Designing a nanobody against a Streptomyces DUF6082 family protein

How do you grip a surface that is mostly charged? This site on a Streptomyces DUF6082 family protein spreads glutamates, aspartates and arginines across helices and loops, with a few nonpolar patches between them. A nanobody has to replace the water around those groups without crowding like charges together.

Target sequence: MELDETALRRTSLAHQQRMHWELLTRALDDPSLAEVMDPYDKGIPAERRRQFIYANAWYVYLYHVHQAGLVSRDELYAALREYFQSPIFREYWEASRHMRASLDADSAEARMGRMVDGLVEDIDAADTDEWWVVGTPPSD

Starting nanobody: QVQLVESGGGLVQAEGSLRLSCLVSGDNFDNYIKGWYRQAPGKQREFVARIYSYDSTRYADSVRGRFTISKDNSKKTLYLQMGSLQPEDTAVYYCRLRYYRGYWGQGTQVTVSS

Folding the sequences together gives this model.
């Protein structure tokens, strides 16, 4: 009985996440709908703001996959390193900074955000264009 | 082919001002993430300021409120207005462009005398 209730809760959460993604993809297909959920500075061109909405969708996806235990911290870091090779992803990260300022500093989302802050600075400063060598690997 | 030419460095007294320029040759200036780094003798190169294609800016804590980064897309030029200069601002200043690939200028010396 307790396991059945837990399984039902997890299934319901997954369904709600799927519904959220369907609403998001609807907004990405239609610029007028995207404006309802567009939190970015209007000085940024509308097409670029939609690209930021899309980038955020991928970022949130990785967050949830990691929180569900489907990827390790090292696998999460490697995936983020790949995504943030894109200059548009790095611009998204700066444009969304004020939205992250309201997060509880002890939250898992805030901790992941600080990991990405460090990664973006390492990419910006790097002397090489070989993305797979950028960043500081764990010490052994 | 991208080339960066810095200018505007020199010797200045404490509390003085300088304006650095970085003229960029080549296409795609608008899309680069643009910035300034500096390296003092015996120290590692450090971040100073960055401006994004959408004009959002970031500054190192040590220069916030004293330095202003700006750009002029029509002139393909990046600027750093440096005010309230102190001896610890003495360094070689480097222009930085970053997209998928990054480019550095050769640097311009800024010396702040006490």
């Amino acid at each position: 009985m307790e396991l059945d209730e837990t399984a039902l809760r997890r299934t319901s959460l997954a369904h709600q996440q799927r519904m959220h993604w369907e609403l998001l993809t609807r907004a990405l297909d239609d610029p007028s709908l995207a404006e309802v959920m567009d939190p970015y500075d209007k000085g940024i061109p509308a097409e670029r703001r939609r690209q930021f909405i899309y980038a955020n969708a991928w970022y949130v996806y990785l967050y949830h996959v990691h929180q569900a235990g489907l990827v390790s911290r090292d696998e999460l870091y490697a995936a983020l390193r790949e995504y943030f090779q894109s200059p548009i992803f790095r611009e998204y990260w700066e444009a969304s900074r004020h939205m992250r300022a309201s997060l509880d500093a002890d939250s898992a989302e805030a901790r992941m955000g600080r990991m990405v802050d460090g990664l973006v600075e390492d990419i910006d400063a790097a002397d090489t264009d070989e993305w797979w060598v950028v960043g500081t690997p764990p010490s052994d | 082919q991208v080339q960066l030419v810095e200018s505007g460095g020199g010797l200045v007294q404490a509390e003085g001002s300088l304006r650095l320029s970085c003229l960029v040759s080549g296409d795609n200036f608008d899309n680069y993430i643009k910035g300034w780094y500096r390296q003092a003798p015996g120290k590692q190169r450090e971040f100073v300021a960055r401006i994004y294609s959408y004009d959002s800016t970031r500054y190192a804590d040590s220069v916030r409120g004293r330095f202003t980064i700006s750009k002029d897309n029509s002139k393909k030029t990046l600027y750093l207005q440096m005010g309230s200069l102190q001896p610890e601002d003495t360094a070689v200043y480097y222009c930085r462009l970053r997209y998928y690939r990054g480019y550095w200028g050769q640097g311009t010396q800024v010396t702040v005398s006490s």

All structures and binding effects here are computed predictions, and none has been measured. Numbering is sequential along each chain rather than following an antibody scheme. Each round makes swaps in the incumbent, the best nanobody so far, and is judged against it.

Round 1. Lysine in place of Arg98, in CDR3, is predicted to bind better and becomes the incumbent. Both side chains hydrogen-bond to the backbone of target Ile123, but arginine also sits close to the target's Arg90. Lysine avoids that encounter and packs against Ile123, so reduced repulsion is a plausible explanation.

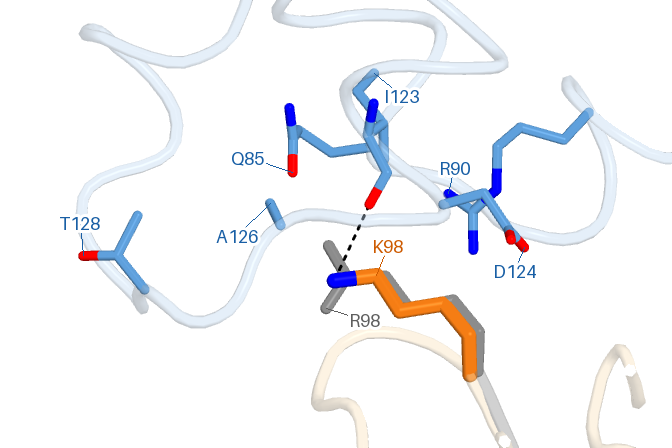
Lysine in place of Arg98 near target Arg90 and Ile123, with the old side chain gray, the new one orange and target residues blue. Dashes in these pictures mark polar contacts in a single prediction; some don't hold up in repeat predictions, and the text doesn't count them.

Round 2. Leucine in place of Ile33 (CDR1), histidine for Arg50 and aspartate for Tyr54 (CDR2), and leucine for Arg96 (CDR3) score far below the incumbent. The nanobody docks differently. Position 33 leaves target Pro87 and Arg90 for Glu94, position 50 loses its salt bridges to target Glu121 and Asp124, and positions 54 and 96 make no lasting contact. Stripping arginines from beside an acidic patch probably hurts, though no swap is isolated.

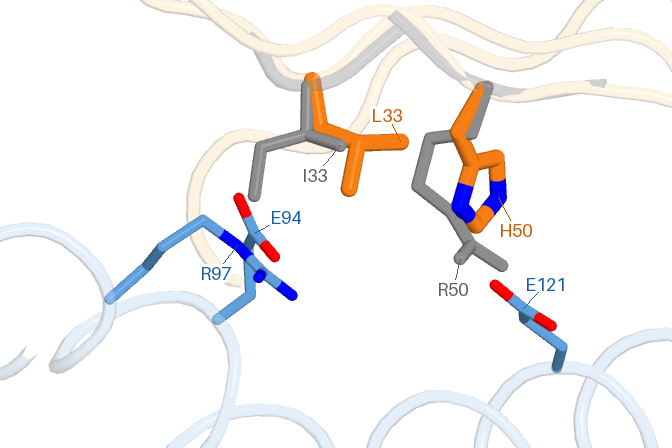
The swaps at Ile33 and Arg50 near target Glu94, Arg97 and Glu121, with the old binder overlaid on the new pose.

Round 3. With histidine in place of Tyr52 and isoleucine in place of Tyr99, predicted binding is far worse. No reliable pose emerges. In the incumbent, Tyr52 lies against target Glu91 and Glu94 while Tyr99 rests on target Pro87, so either change could be responsible.

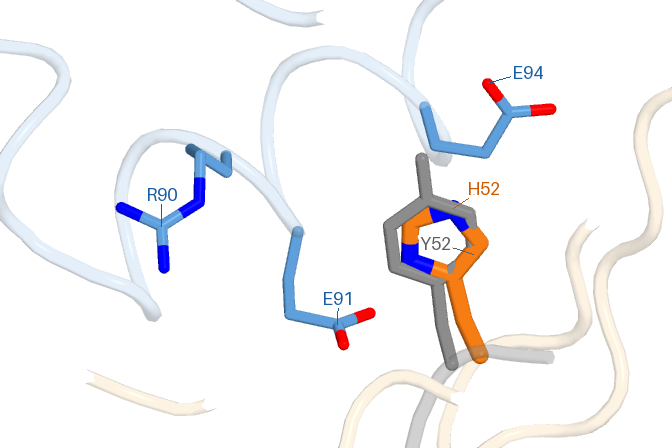
Histidine in place of Tyr52, with target Arg90, Glu91 and Glu94.

Round 4. Glycine in place of Tyr54, threonine for Ser56, leucine for Tyr99 and arginine for Tyr100 are together expected to enhance affinity, and all carry forward. The pose shifts. Tyr54's packing on target Ile44, Pro45 and Arg48 disappears, but the backbone of binder residues 54 to 56 now hydrogen-bonds to target Glu91. Thr56 adds its hydroxyl to that network and packs along the helix, while binder Ser53 reaches target Arg48.

In CDR3, Leu99 preserves the contact with target Pro87, and position 100 moves from the Gln85 to Pro87 stretch onto target Trp131. The closer fit around Glu91 may drive the gain, but credit belongs to the whole set.

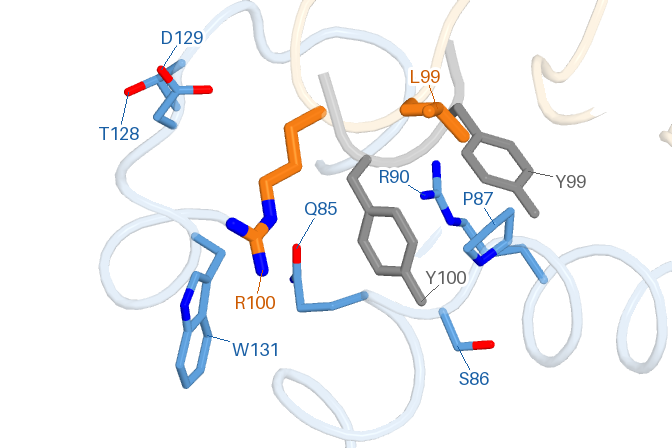
Arginine in place of Tyr100 and leucine in place of Tyr99, near target Pro87, Arg90 and Trp131.

Round 5. Proline in place of Gly54 is predicted to destabilize the complex severely. It touches target Pro45, but the backbone bonds from binder residues 54 to 56 to target Glu91 vanish, as does Ser53's bond to target Arg48. Proline has no amide hydrogen to donate, and its ring probably also distorts the turn.

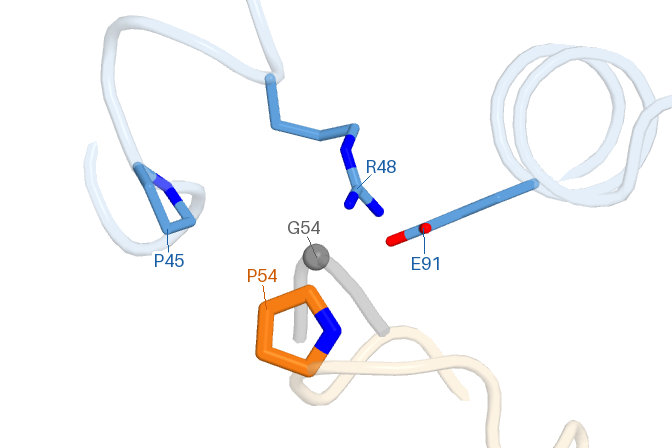
Proline in place of Gly54, with target Pro45, Arg48 and Glu91.

Round 6. Lysine in place of Arg50 scores level with the incumbent, which stays. The salt bridge to target Asp124 survives, suggesting that either cation will serve. Binder Tyr37 loses its hydrogen bond to that aspartate at no apparent net cost.

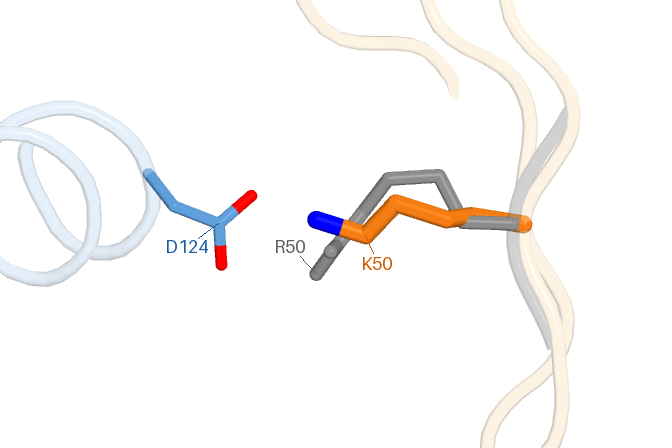
Lysine in place of Arg50 beside target Asp124.

Round 7. Threonine in place of Arg58, in CDR2, leaves predicted affinity about the same and is not kept. Arginine forms a salt bridge with target Glu94 but sits near target Arg97. Threonine hydrogen-bonds to Glu94 instead, so lost attraction and relieved repulsion may cancel.

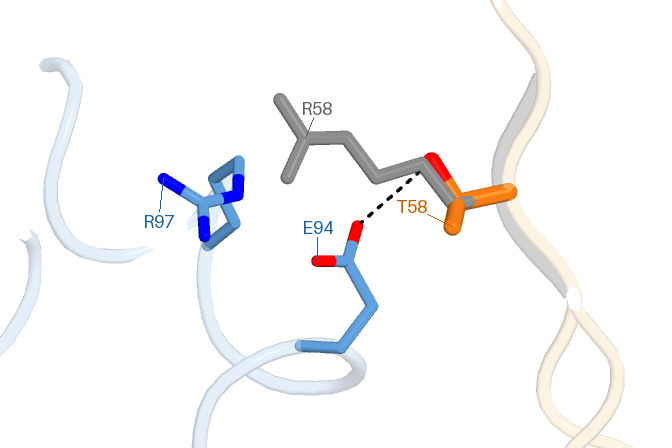
Threonine in place of Arg58, with target Glu94 and Arg97.

Round 8. Aspartate in place of Ser53, histidine for Thr56, lysine for Arg58 and arginine for Gly102 are expected to reduce affinity. Asp53 gains a salt bridge to target Arg48, and Arg102 adds contacts at target Ala125 and Asp127. However, His56 lacks threonine's side-chain bond to target Glu91, and Lys58 only grazes Glu94. Those losses along the helix may outweigh the gains.

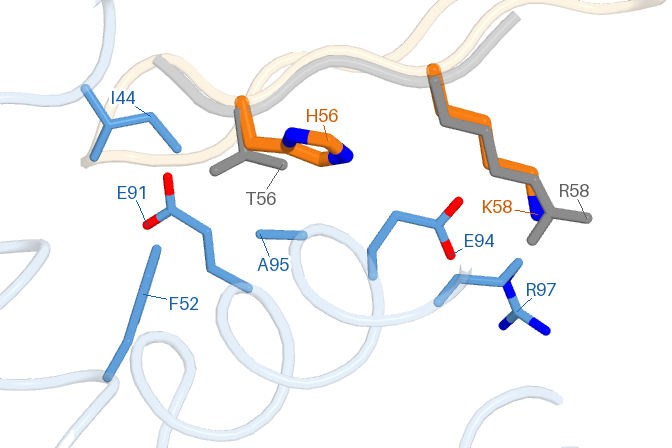
Histidine in place of Thr56 and lysine in place of Arg58, near target Glu91, Glu94 and Arg97.

Round 9. Glycine in place of Arg96, tyrosine for Lys98, isoleucine for Leu99 and serine for Gly102 score far below the incumbent. The complex cannot be modelled with confidence. The incumbent's Arg96 forms a salt bridge with target Asp124, and Lys98 bonds to the backbone of target Ile123 and Ala126. Removing both cations is a likely cause, although the swaps cannot be separated.

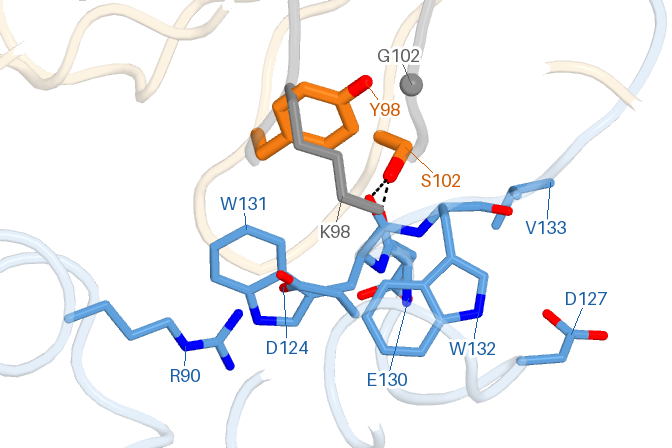
Tyrosine in place of Lys98 and serine in place of Gly102, near target Arg90, Asp124 and Asp127.

Round 10. A design with glutamine in place of Gly54, tyrosine for Thr56, lysine for Thr57 and glutamine for Lys98 is predicted to bind far worse. Again there is no dependable pose to inspect. Thr57 hardly meets the target, but added bulk at 54 and 56 could disrupt the turn around target Glu91, and position 98 loses its charge.

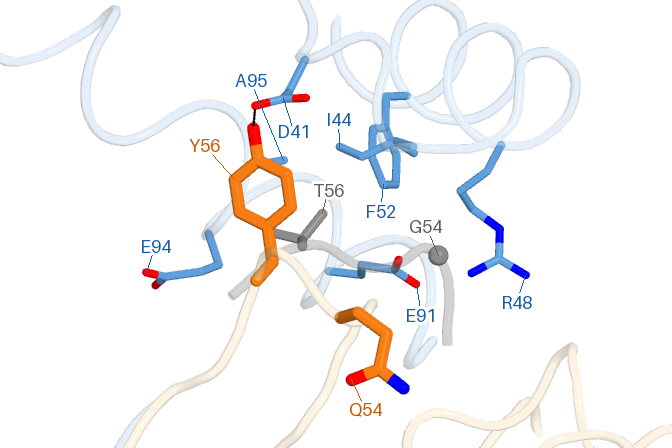
Tyrosine in place of Thr56 and glutamine in place of Gly54, near target Arg48, Glu91 and Glu94.

Round 11. Valine in place of Asn31, in CDR1, makes no appreciable difference to predicted binding and is dropped. Both residues merely brush target Pro87, leaving the added hydrophobicity little to work on.

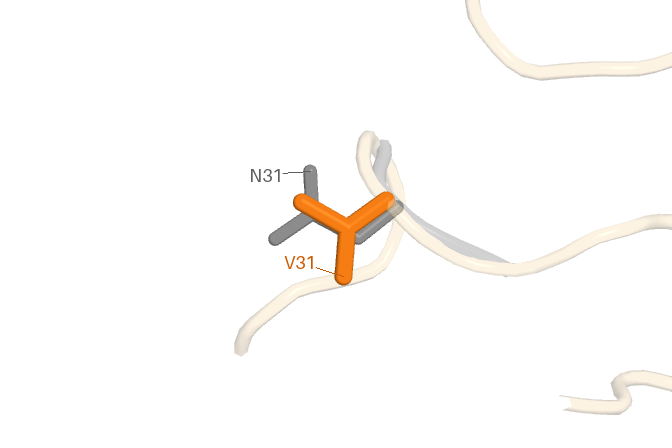
Valine in place of Asn31, with no target residue near enough to draw.

Round 12. Valine in place of Leu99 scores about even, so leucine stays. Valine still packs on target Pro87 and keeps the backbone hydrogen bond to target Arg90. Its tolerance cautions against blaming isoleucine's similar branching for rounds 3 and 9.

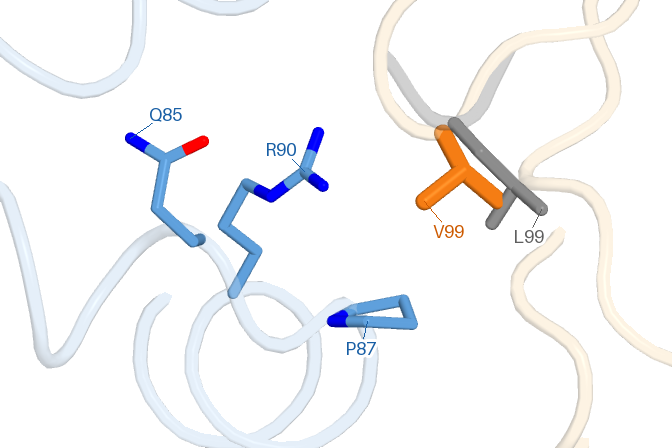
Valine in place of Leu99, with target Gln85, Pro87 and Arg90.

Round 13. Valine in place of Gly54 and methionine in place of Lys98 are expected to reduce affinity sharply. Val54 keeps its backbone bond to target Glu91 and packs on Ile44 and Arg48, but the pose shifts and binder Asp55 and Thr56 lose their backbone bonds to Glu91. Met98 packs on target Ile123 without lysine's hydrogen bonds. At both sites, nonpolar contact seems a poor trade for polar bonding.

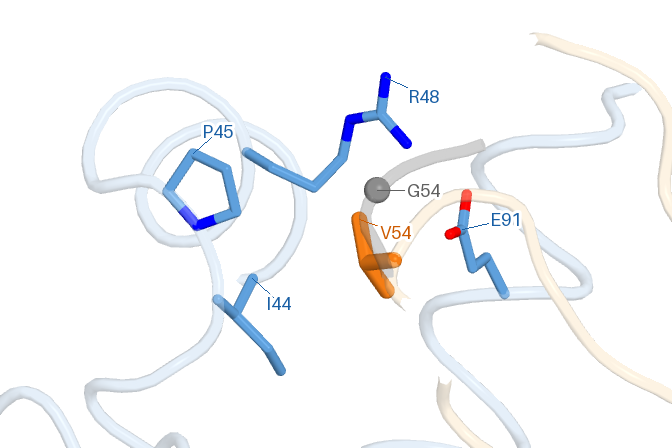
Valine in place of Gly54, with target Ile44, Pro45, Arg48 and Glu91.

Round 14. Lysine in place of Asn31 and serine in place of Gly102 are predicted to stabilize the complex, giving a new incumbent. The contacts do not explain why. Lys31 still only skims target Pro87, Ser102 keeps glycine's backbone bond to target Asp127, and binder Tyr37 loses its bond to target Asp124.

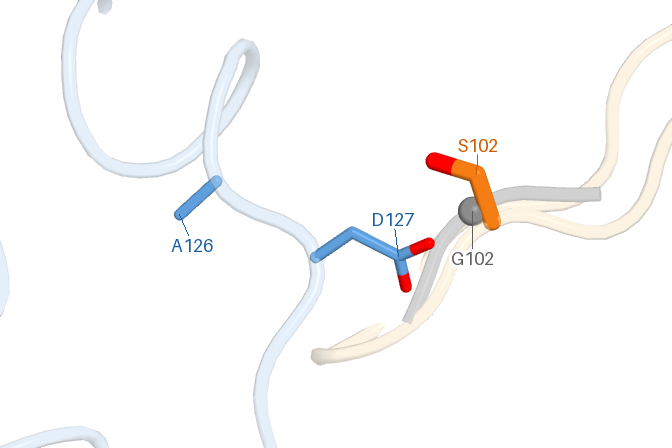
Serine in place of Gly102 beside target Ala126 and Asp127.

Round 15. Alanine in place of Thr57 and asparagine in place of Arg100 leave expected affinity essentially unchanged, and the incumbent stands. Position 57 loses only a marginal contact. Asn100 gives up packing on target Trp131 for faint touches nearby, while binder Arg101 gains packing on target Asp127. The Trp131 contact therefore looks dispensable.

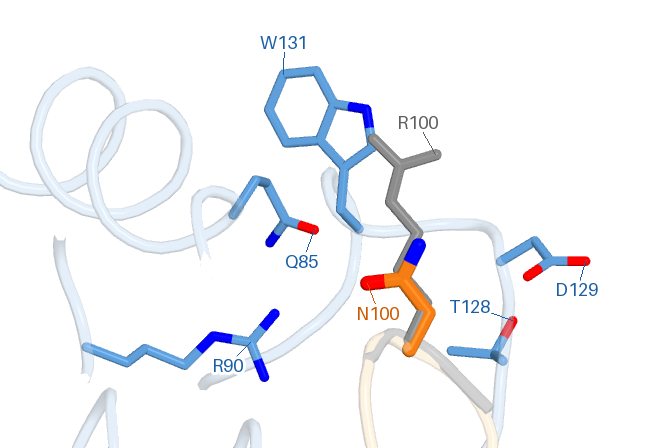
Asparagine in place of Arg100, near target Gln85, Asp129 and Trp131.

The best design overall comes from round 14 and carries Lys31, Gly54, Thr56, Lys98, Leu99, Arg100 and Ser102. It is predicted to bind far better than the starting nanobody, with a confidently modelled interface.

Final nanobody: QVQLVESGGGLVQAEGSLRLSCLVSGDNFDKYIKGWYRQAPGKQREFVARIYSGDTTRYADSVRGRFTISKDNSKKTLYLQMGSLQPEDTAVYYCRLKLRRSYWGQGTQVTVSS

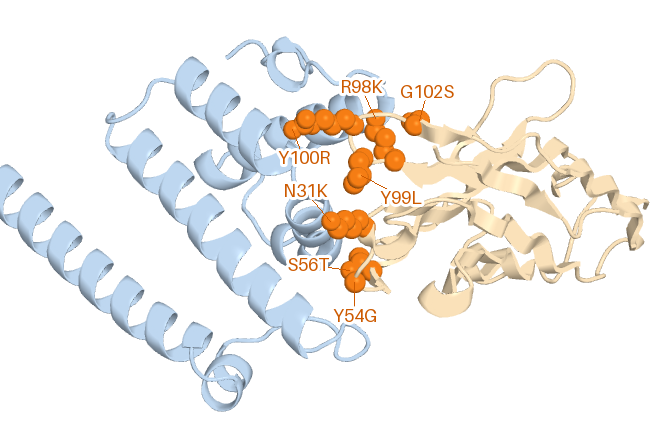
The final complex, with the target pale blue, the binder pale orange and side chains that differ from the start as orange spheres.

So what does this target want? At its Glu91 helix, the predictions favor a compact CDR2 turn that offers backbone hydrogen bonds, with glycine at 54, threonine at 56 and Tyr52 packed alongside. Across the acidic stretch from target Ile123 to Asp129, they favor cations at binder positions 50, 96, 98 and 101, though that support comes largely from contacts and combined swaps. Either arginine or lysine suits 50, while lysine is preferred at 98, near target Arg90. Target Pro87 takes nonpolar packing from Ile33 and from leucine or valine at 99.

Binder positions 57, 58 and 100 appear more forgiving, and Lys31 and Ser102 are favored only as a pair. The predictions argue against proline at 54 and, less directly, against bulk in that turn or neutral replacements for the cations facing target Asp124.